# An antibody Fv against a DUF721 domain-containing protein

## The starting interface

The starting design is an antibody Fv, a pair of heavy-chain and light-chain variable domains, set against a helical surface of a bacterial DUF721 domain-containing protein. All structures and binding effects described here are computed, and none is measured.

Target sequence: MKLNQQLNLKEVLLAALKSKLNSSDYCALLLYEKWESICGKEISEKTKPKSLYKNVLTVSVENPVLIFELGFIKNEFITKINEFFSSEINGLHLDKTIKIKNIRFVNK

Starting design: VH: EVQLVESGGGLVQPGGSLRLSCAASGFPFSDYSMHWVRQAPGKGLEWVAYISGNGGTTYYADSVKGRFTISADTSKNTAYLQMNSLRAEDTAVYYCAREVPGNRNLGFLYWGQGTLVTVSS VL: DIQMTQSPSSLSASVGDRVTITCRASQSIGNKLAWYQQKPGKAPKLLIYSATYLLSGVPSRFSGSRSGTDFTLTISSLQPEDFATYYCQQYKTKPWTFGQGTKVEIK

The predicted pose of the binder on its target:
């Protein structure tokens, strides 16, 4: 009874996580807690991950000059974001591998 | 578009003074550190000084410390390099440069065209 | 101060050649290294930062690598517009310092 309850709870939690990981907004929220370490304090204060859809992360940016300039260094952020997903999410042995191929910077 | 335009270079006697200006446009000036980098004729690059965007932090190379002063006027979007007690070895093209976004000091993305300072008797 | 020793100081190459430029730091700088290209009469242009990250818009024939304190800039197939002087720069510890440069010339 208690062991079966623990296994059923684990299965329910993994199913809930898998369901939430299909949500573009939830994947962006997972990045939120690591966002400062990925892009640094000053960039993180002016940007926010919004959604992940079809391997493209959308990030809102406070002003247009920063949008253009972040484009020059996006490859670094793609690498760091994929390292986060690889270490924190994809290692959970879920059916879904989360990875991004590009970042779209948009004005808020 | 980001632009950096240096001015104030010229010919000066040893022991003299010059003030260089770097007029900046196209970005929020106070958000970025500004740097001076120089290049003697036919030689390599040498970092000289930096000032934080808010003007609160400065740093100098040992070769110019005590003789050069970097400053900024955020109302004019302009950085300055006051050069005193000039020596022949200060002869160079002086570039102003702005770092990659986010004050991460990852290198200099934007550079001015440079202004020539010649220190000669 | 951290010294950056670049080699070679110059080289001659033909279009299509693979060109390799090395830079050695006098002490550990992690990956805090940038590569610049400079043409005569022009300001330097940033190519690579953090030792290996290619700035978006720089041609993919450029690449950077690191092994300990040794850093390498590679041009996989030299093009006519690549004849220039190349500099490494460390930004781990102030004062920031540059290598002495490598001039790439037409053979």
């Amino acid at each position: 009874m208690k062991l079966n309850q623990q296994l059923n709870l684990k299965e329910v939690l993994l199913a809930a996580l898998k369901s939430k990981l299909n949500s573009s907004d939830y994947c962006a929220l997972l990045l939120y807690e690591k966002w400062e370490s990925i892009c640094g304090k000053e960039i993180s204060e002016k940007t926010k991950p919004k959604s992940l859809y079809k391997n493209v992360l959308t990030v809102s940016v406070e002003n247009p000059v920063l949008i253009f300039e972040l484009g020059f260094i996006k490859n670094e952020f793609i690498t760091k974001i994929n390292e986060f997903f690889s270490s924190e999410i994809n290692g959970l042995h879920l059916d879904k591998t989360i990875k991004i191929k590009n970042i779209r910077f948009v004005n808020k | 578009e980001v632009q950096l335009v240096e001015s104030g270079g010229g010919l000066v006697q040893p022991g003299g003074s010059l003030r260089l200006s770097c007029a900046a446009s196209g970005f929020p000036f106070s958000d970025y550190s500004m740097h001076w980098v120089r290049q003697a004729p036919g030689k390599g690059l040498e970092w000289v000084a930096y000032i934080s965007g808010n003007g609160g932090t400065t740093y100098y190379a040992d070769s110019v410390k005590g003789r050069f002063t970097i400053s900024a006027d955020t109302s004019k979007n302009t950085a300055y390099l006051q050069m005193n007690s000039l020596r022949a070895e200060d002869t160079a093209v002086y570039y102003c440069a702005r770092e990659v976004p986010g004050n991460r000091n990852l290198g200099f993305l934007y550079w001015g065209q440079g202004t020539l300072v010649t220190v000669s008797s | 101060d951290i010294q950056m020793t670049q080699s070679p100081s110059s080289l001659s190459a033909s279009v299509g050649d693979r060109v390799t430029i090395t830079c050695r730091a006098s002490q550990s700088i992690g990956n805090k290294l940038a590569w610049y290209q400079q043409k005569p009469g022009k300001a330097p242009k940033l190519l690579i930062y953090s030792a290996t990250y290619l700035l978006s818009g720089v041609p993919s024939r450029f690449s950077g690598s690191r092994s300990g304190t040794d850093f390498t800039l590679t041009i996989s197939s030299l093009q006519p517009e690549d004849f220039a002087t190349y500099y490494c720069q460390q930004y781990k510890t102030k004062p920031w310092t540059f290598g002495q440069g490598t001039k790439v010339e037409i053979k």

Residues are numbered sequentially along each chain, without an antibody numbering scheme.

In the loop CDR-H1, heavy-chain D31 forms a salt bridge with target K46, and heavy-chain Y32 hydrogen-bonds to target E69. In CDR-H3, heavy-chain R98 pairs with that same glutamate and P101 rests against it, while heavy-chain V100, N103 and L109 meet target I73, E42 and F72, respectively. Heavy-chain R104 forms a salt bridge with target E76, close to the like charge of target K80.

Light-chain Y49, a framework residue, lies against target I73 and E76, hydrogen-bonding to the glutamate and to the isoleucine's backbone. In CDR-L2, light-chain Y53 covers target E76 and T79. Light-chain L55 and S56 touch target F72, and the serine also hydrogen-bonds to the backbone of target G71 and F72.

## The target's glutamates and their partners

The first candidate, heavy-chain P101A+R104F, is predicted to weaken binding. It replaces the proline beside target E69 with a more flexible residue and removes the salt bridge to target E76. Phenylalanine would avoid any repulsion from target K80, but the candidate cannot be placed reliably on the target, so its new contacts are unknown. Either substitution could be responsible, and the starting design remains the current lead.

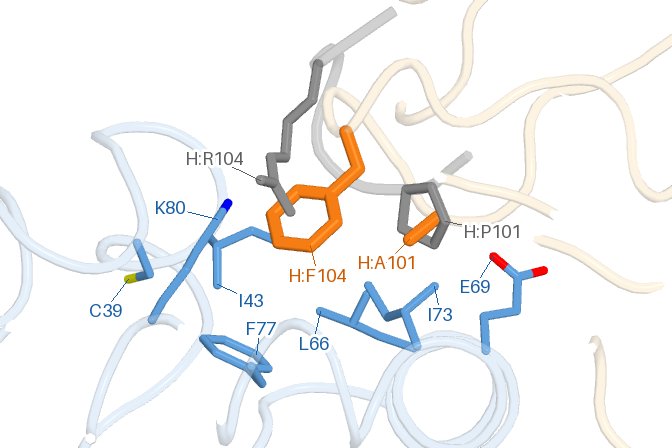
Heavy-chain P101A+R104F near target E69, I73, F77 and K80, with old side chains in gray, new ones in orange and target residues in blue. Here and below, any dashes link polar atoms that lie close in one sampled model; the description keeps to bonds found in a majority of the models.

Heavy-chain Y32R is predicted to strengthen binding. The tyrosine's hydrogen bond to target E69 becomes a salt bridge, while the bridge between heavy-chain D31 and target K46 disappears. Arginine offers a carboxylate both hydrogen-bond donors and an opposite charge, which apparently outweighs the loss next door. This candidate becomes the current lead.

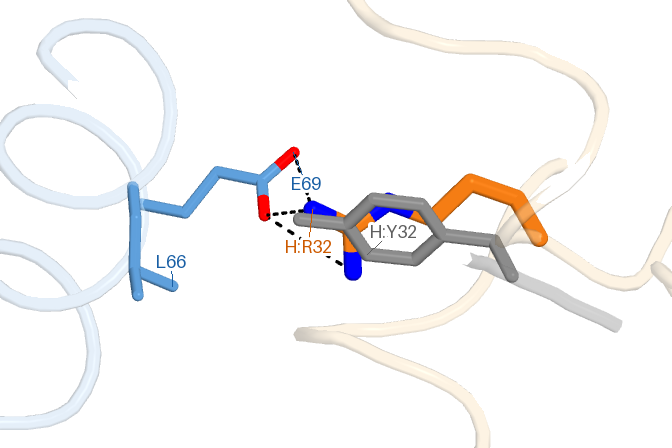
Heavy-chain Y32R beside target L66 and E69.

Combining heavy-chain R104Y with light-chain Y49V+Y53L is predicted to weaken binding greatly. All three original residues touch target E76, between them supplying a salt bridge, a hydrogen bond and aromatic surfaces. No dependable complex emerges for the replacements. Stripping several partners from one glutamate is a plausible cause, and the substitutions are dropped.

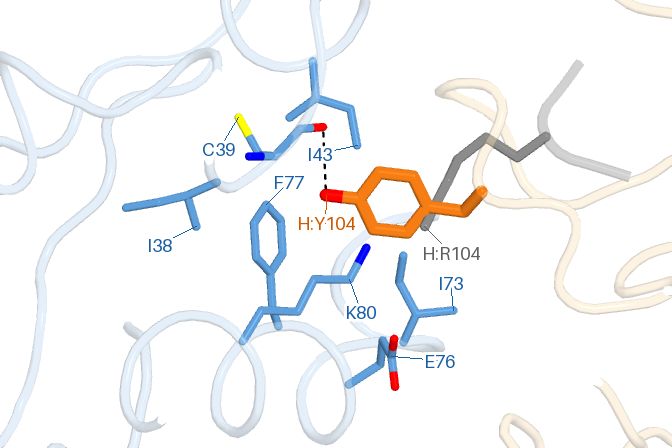
Heavy-chain R104Y among target I43, I73, E76, F77 and K80.

With heavy-chain R104W alone, binding is predicted to weaken, and the bound arrangement becomes uncertain. Tryptophan offers a broad nonpolar surface but cannot reproduce the salt bridge to target E76. This single substitution suggests that the charge pair is worth keeping despite the nearness of target K80. The arginine stays.

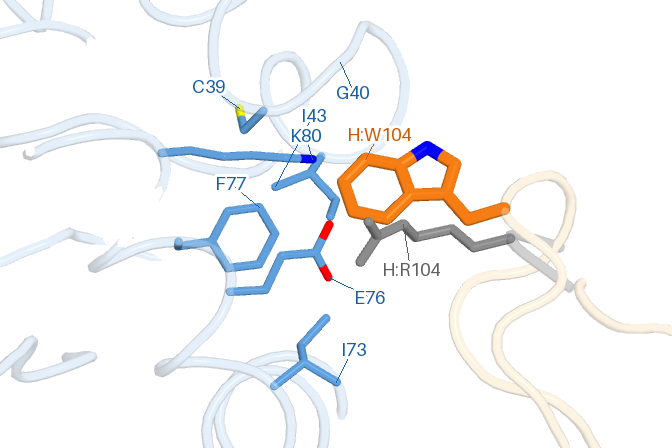
Heavy-chain R104W, overlaid on the earlier design's pose, near target I43, E76, F77 and K80.

Heavy-chain N103P+R104F, together with light-chain Y53F, is predicted to weaken binding sharply. The asparagine only grazes target E42, but proline in its place could constrain the loop. The arginine's bridge to target E76 is again removed, and the light-chain ring over target E76 and T79 loses its hydroxyl. The complex is too uncertain to show which matters most, and the current lead stands.

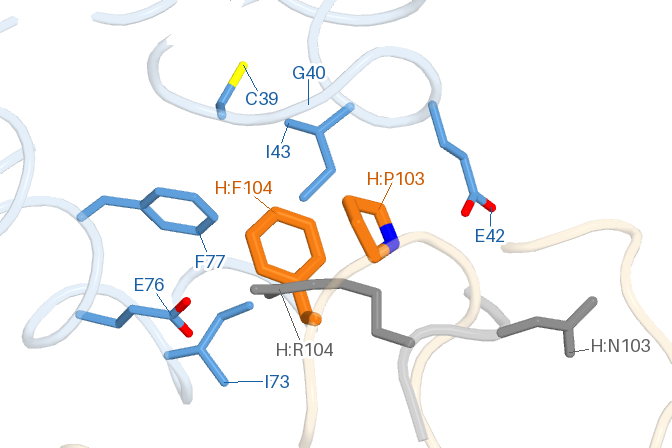
Heavy-chain N103P+R104F, overlaid on the earlier design's pose, with target E42, I43, E76 and F77.

## Target F72 and the neighbouring hydrophobic surface

Light-chain Y49Q+S56V is predicted to weaken binding. Glutamine can hydrogen-bond but lacks the ring that lies against target I73 and E76. Valine puts a branched, nonpolar group where serine bonds to the backbone of target G71 and F72. Either loss could matter, although the new contacts cannot be assigned, and neither substitution is kept.

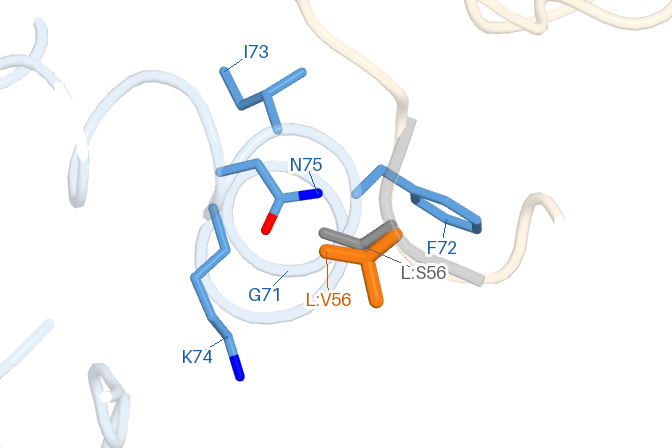
Light-chain S56V beside the target segment from G71 to N75.

For light-chain L55S, the prediction is a large weakening of binding. Leucine rests against the ring of target F72, whereas the serine variant has no well-defined placement on the target. A small polar side chain probably leaves that ring poorly covered, which points to a need for hydrophobic bulk here. The current lead is unchanged.

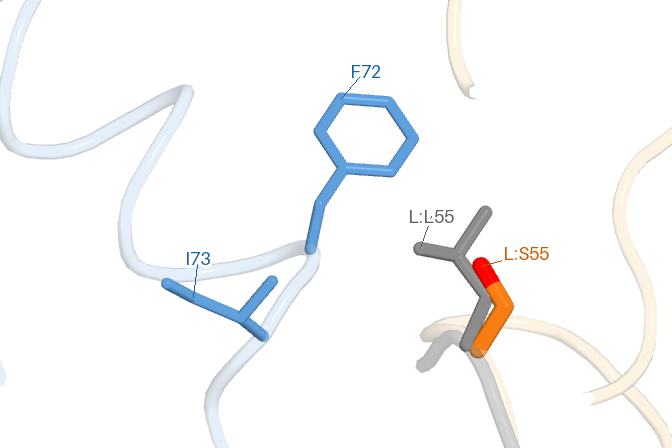
Light-chain L55S next to target F72 and I73.

Heavy-chain P101Y with light-chain L55I is predicted to strengthen binding. The tyrosine keeps the proline's contact with target E69 and extends to target L66, while isoleucine preserves the contact with target F72. The added nonpolar contact is a reasonable explanation, though neither substitution is tested alone. Both enter the current lead.

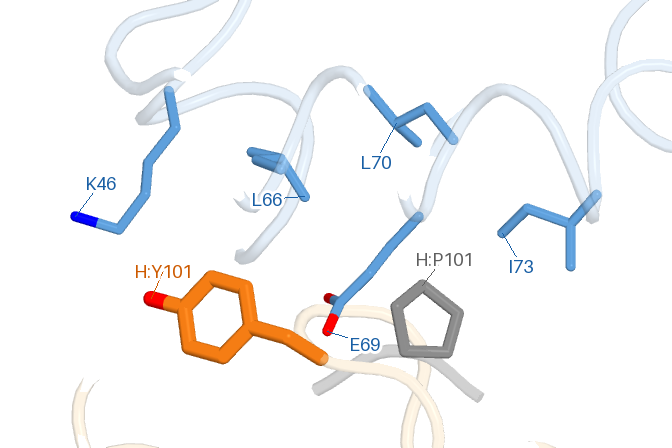
Heavy-chain P101Y among target K46, L66, E69 and I73.

Heavy-chain N103R is predicted to leave binding about the same. In place of a glancing contact with target E42, the arginine forms a salt bridge with target E76 and leans on target F77. It also approaches the positive charge of target K80, and the glutamate already has heavy-chain R104 as a partner, so the gains may be offset or redundant. The current lead keeps its asparagine.

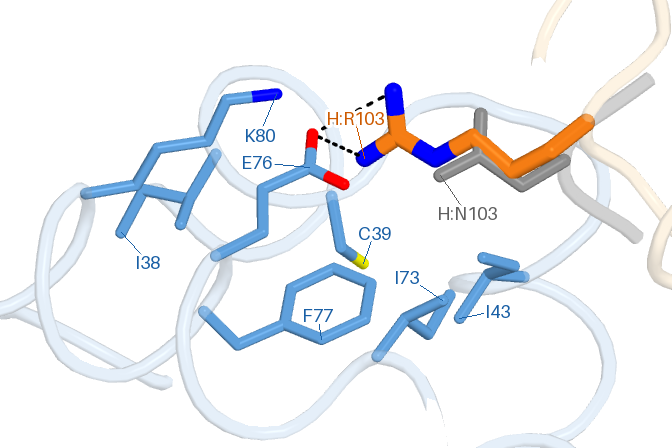
Heavy-chain N103R near target E76, F77 and K80.

Binding is predicted to strengthen with heavy-chain F27S+V100I+Y110W. The tryptophan retains the tyrosine's contact and hydrogen bond with target E69, and its larger ring system also reaches target F68 and F72. Isoleucine meets target I73 as valine does, while serine gives up most of the phenylalanine's contact with target V65. Nearby, heavy-chain E1 replaces V2 against target F68. Wider coverage of the target's aromatic rings may explain the gain, but the credit belongs to the three substitutions together, and all are carried forward.

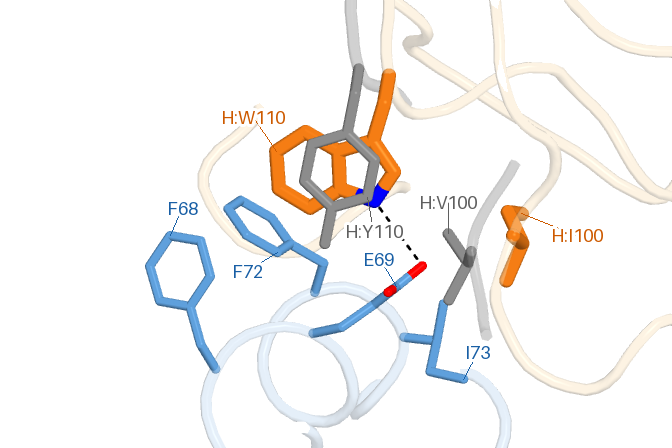
Heavy-chain V100I+Y110W with target F68, E69, F72 and I73.

## The light-chain framework and the loops around the site

Heavy-chain L109S with light-chain Y49W+S56L is predicted to weaken binding severely. The heavy-chain substitution removes a leucine that touches target E69 and F72. In the light chain, a bulkier ring replaces the tyrosine at target I73 and E76, and leucine removes the serine hydroxyl beside the target backbone. Lost contacts and crowding are both possible, but there is no trustworthy structure to distinguish them. The candidate is set aside.

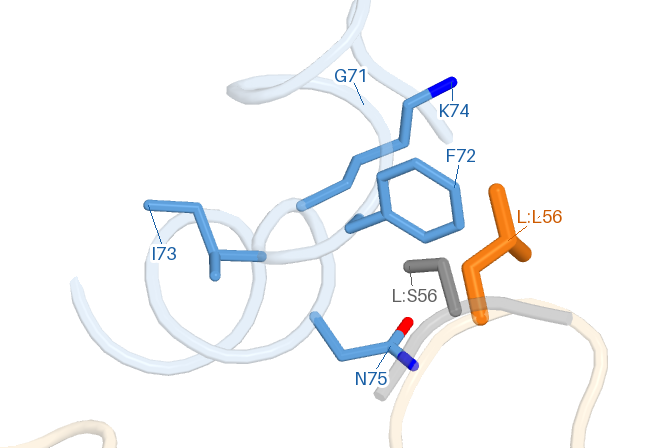
Light-chain S56L, overlaid on the earlier design's pose, beside target G71, F72 and N75.

The next candidate joins heavy-chain G26L+G102A to light-chain Y49V and is predicted to weaken binding greatly. The two glycines only brush target V65 and E42, respectively, though they may permit backbone shapes that other residues resist. Valine lacks the tyrosine's reach across target I73 and E76 and its hydrogen-bonding hydroxyl. The new geometry is unresolved, so the cause stays open, and the current lead is retained.

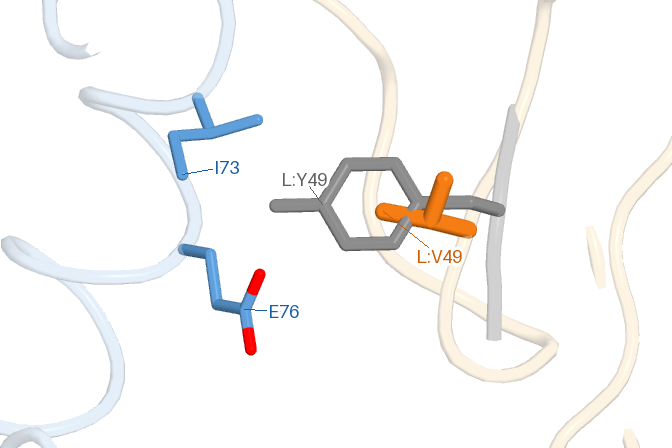
Light-chain Y49V facing target I73 and E76.

Light-chain Y49F on its own is predicted to weaken binding. The ring still lies against target I73 and E76, but the hydrogen bond to the glutamate is gone. Because the two side chains differ only by a hydroxyl, this comparison is good evidence that the bond contributes in the model. Tyrosine remains in place.

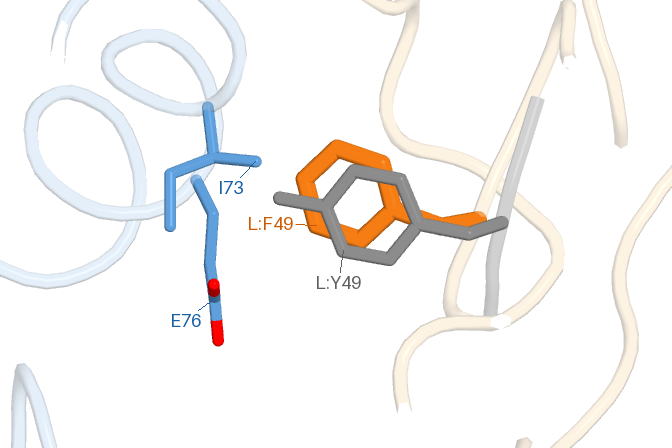
Light-chain Y49F alongside target I73 and E76.

## CDR-L3 and CDR-H3

Light-chain Y91S is predicted to strengthen binding. Neither residue at this CDR-L3 position makes a steady contact with the target. Elsewhere, heavy-chain V2 gains a contact with target E69 and light-chain Y53 gains one with target K80, while heavy-chain Y101 loses its contact and backbone hydrogen bond with target E69. The smaller side chain may let neighbouring loops settle differently, but the contacts do not clearly explain the gain. The candidate becomes the current lead.

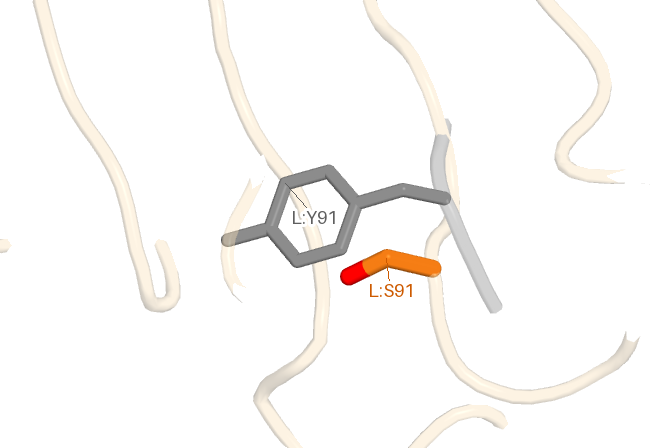
Light-chain Y91S, with no target residue close enough to be drawn.

With heavy-chain Y101V+N103Y, binding is predicted to weaken substantially. The original tyrosine spans target I43 and L66, whereas valine touches target L66 and E69. The asparagine's contact with target E42 gives way to a tyrosine that only skims target E42 and I43. A looser fit against these two residues may account for the loss, though the substitutions are not separated. Neither is adopted.

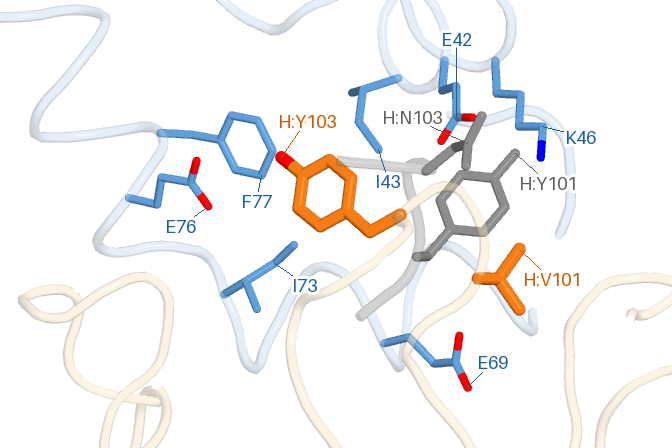
Heavy-chain Y101V+N103Y near target E42, I43, K46 and E69.

## The interface as a whole

The best design overall carries heavy-chain F27S+Y32R+V100I+P101Y+Y110W and light-chain L55I+Y91S. It is predicted to bind far more strongly than the starting design, and its interface is modelled with confidence.

Final design: VH: EVQLVESGGGLVQPGGSLRLSCAASGSPFSDRSMHWVRQAPGKGLEWVAYISGNGGTTYYADSVKGRFTISADTSKNTAYLQMNSLRAEDTAVYYCAREIYGNRNLGFLWWGQGTLVTVSS VL: DIQMTQSPSSLSASVGDRVTITCRASQSIGNKLAWYQQKPGKAPKLLIYSATYLISGVPSRFSGSRSGTDFTLTISSLQPEDFATYYCQQSKTKPWTFGQGTKVEIK

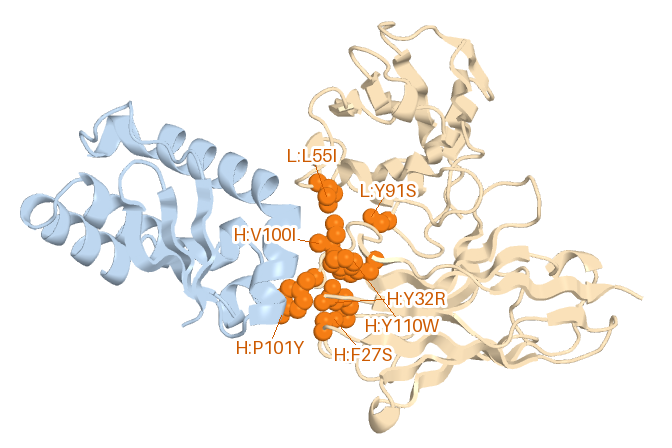
The whole final complex, with the target in pale blue, the binder in pale orange and side chains that differ from the start as orange spheres.

The predictions favor a binder that pairs with two target glutamates and covers the hydrophobic surface around them. Target E69 suits arginine at heavy-chain position 32. Target E76 suits arginine at heavy-chain 104 and tyrosine, with its hydroxyl, at light-chain 49. Target F72 calls for a hydrophobic residue such as leucine or isoleucine at light-chain 55. Single substitutions support these preferences, as well as serine at light-chain 91, whose effect appears indirect.

Other preferences rest on combined substitutions and are less certain. They include heavy-chain L109 and W110 against target F72, heavy-chain I100 against target I73, heavy-chain Y101 across target I43 and L66, light-chain Y53 over target E76 and T79, and the small, polar light-chain S56 at the target backbone.

The predictions argue against aromatic residues at heavy-chain 104, serine at light-chain 55, and any of the tested replacements for light-chain Y49. They show no benefit from an extra arginine facing target E76 and K80. Added bulk fares best where it extends hydrophobic coverage while leaving the arginines and tyrosine at the two glutamates in place.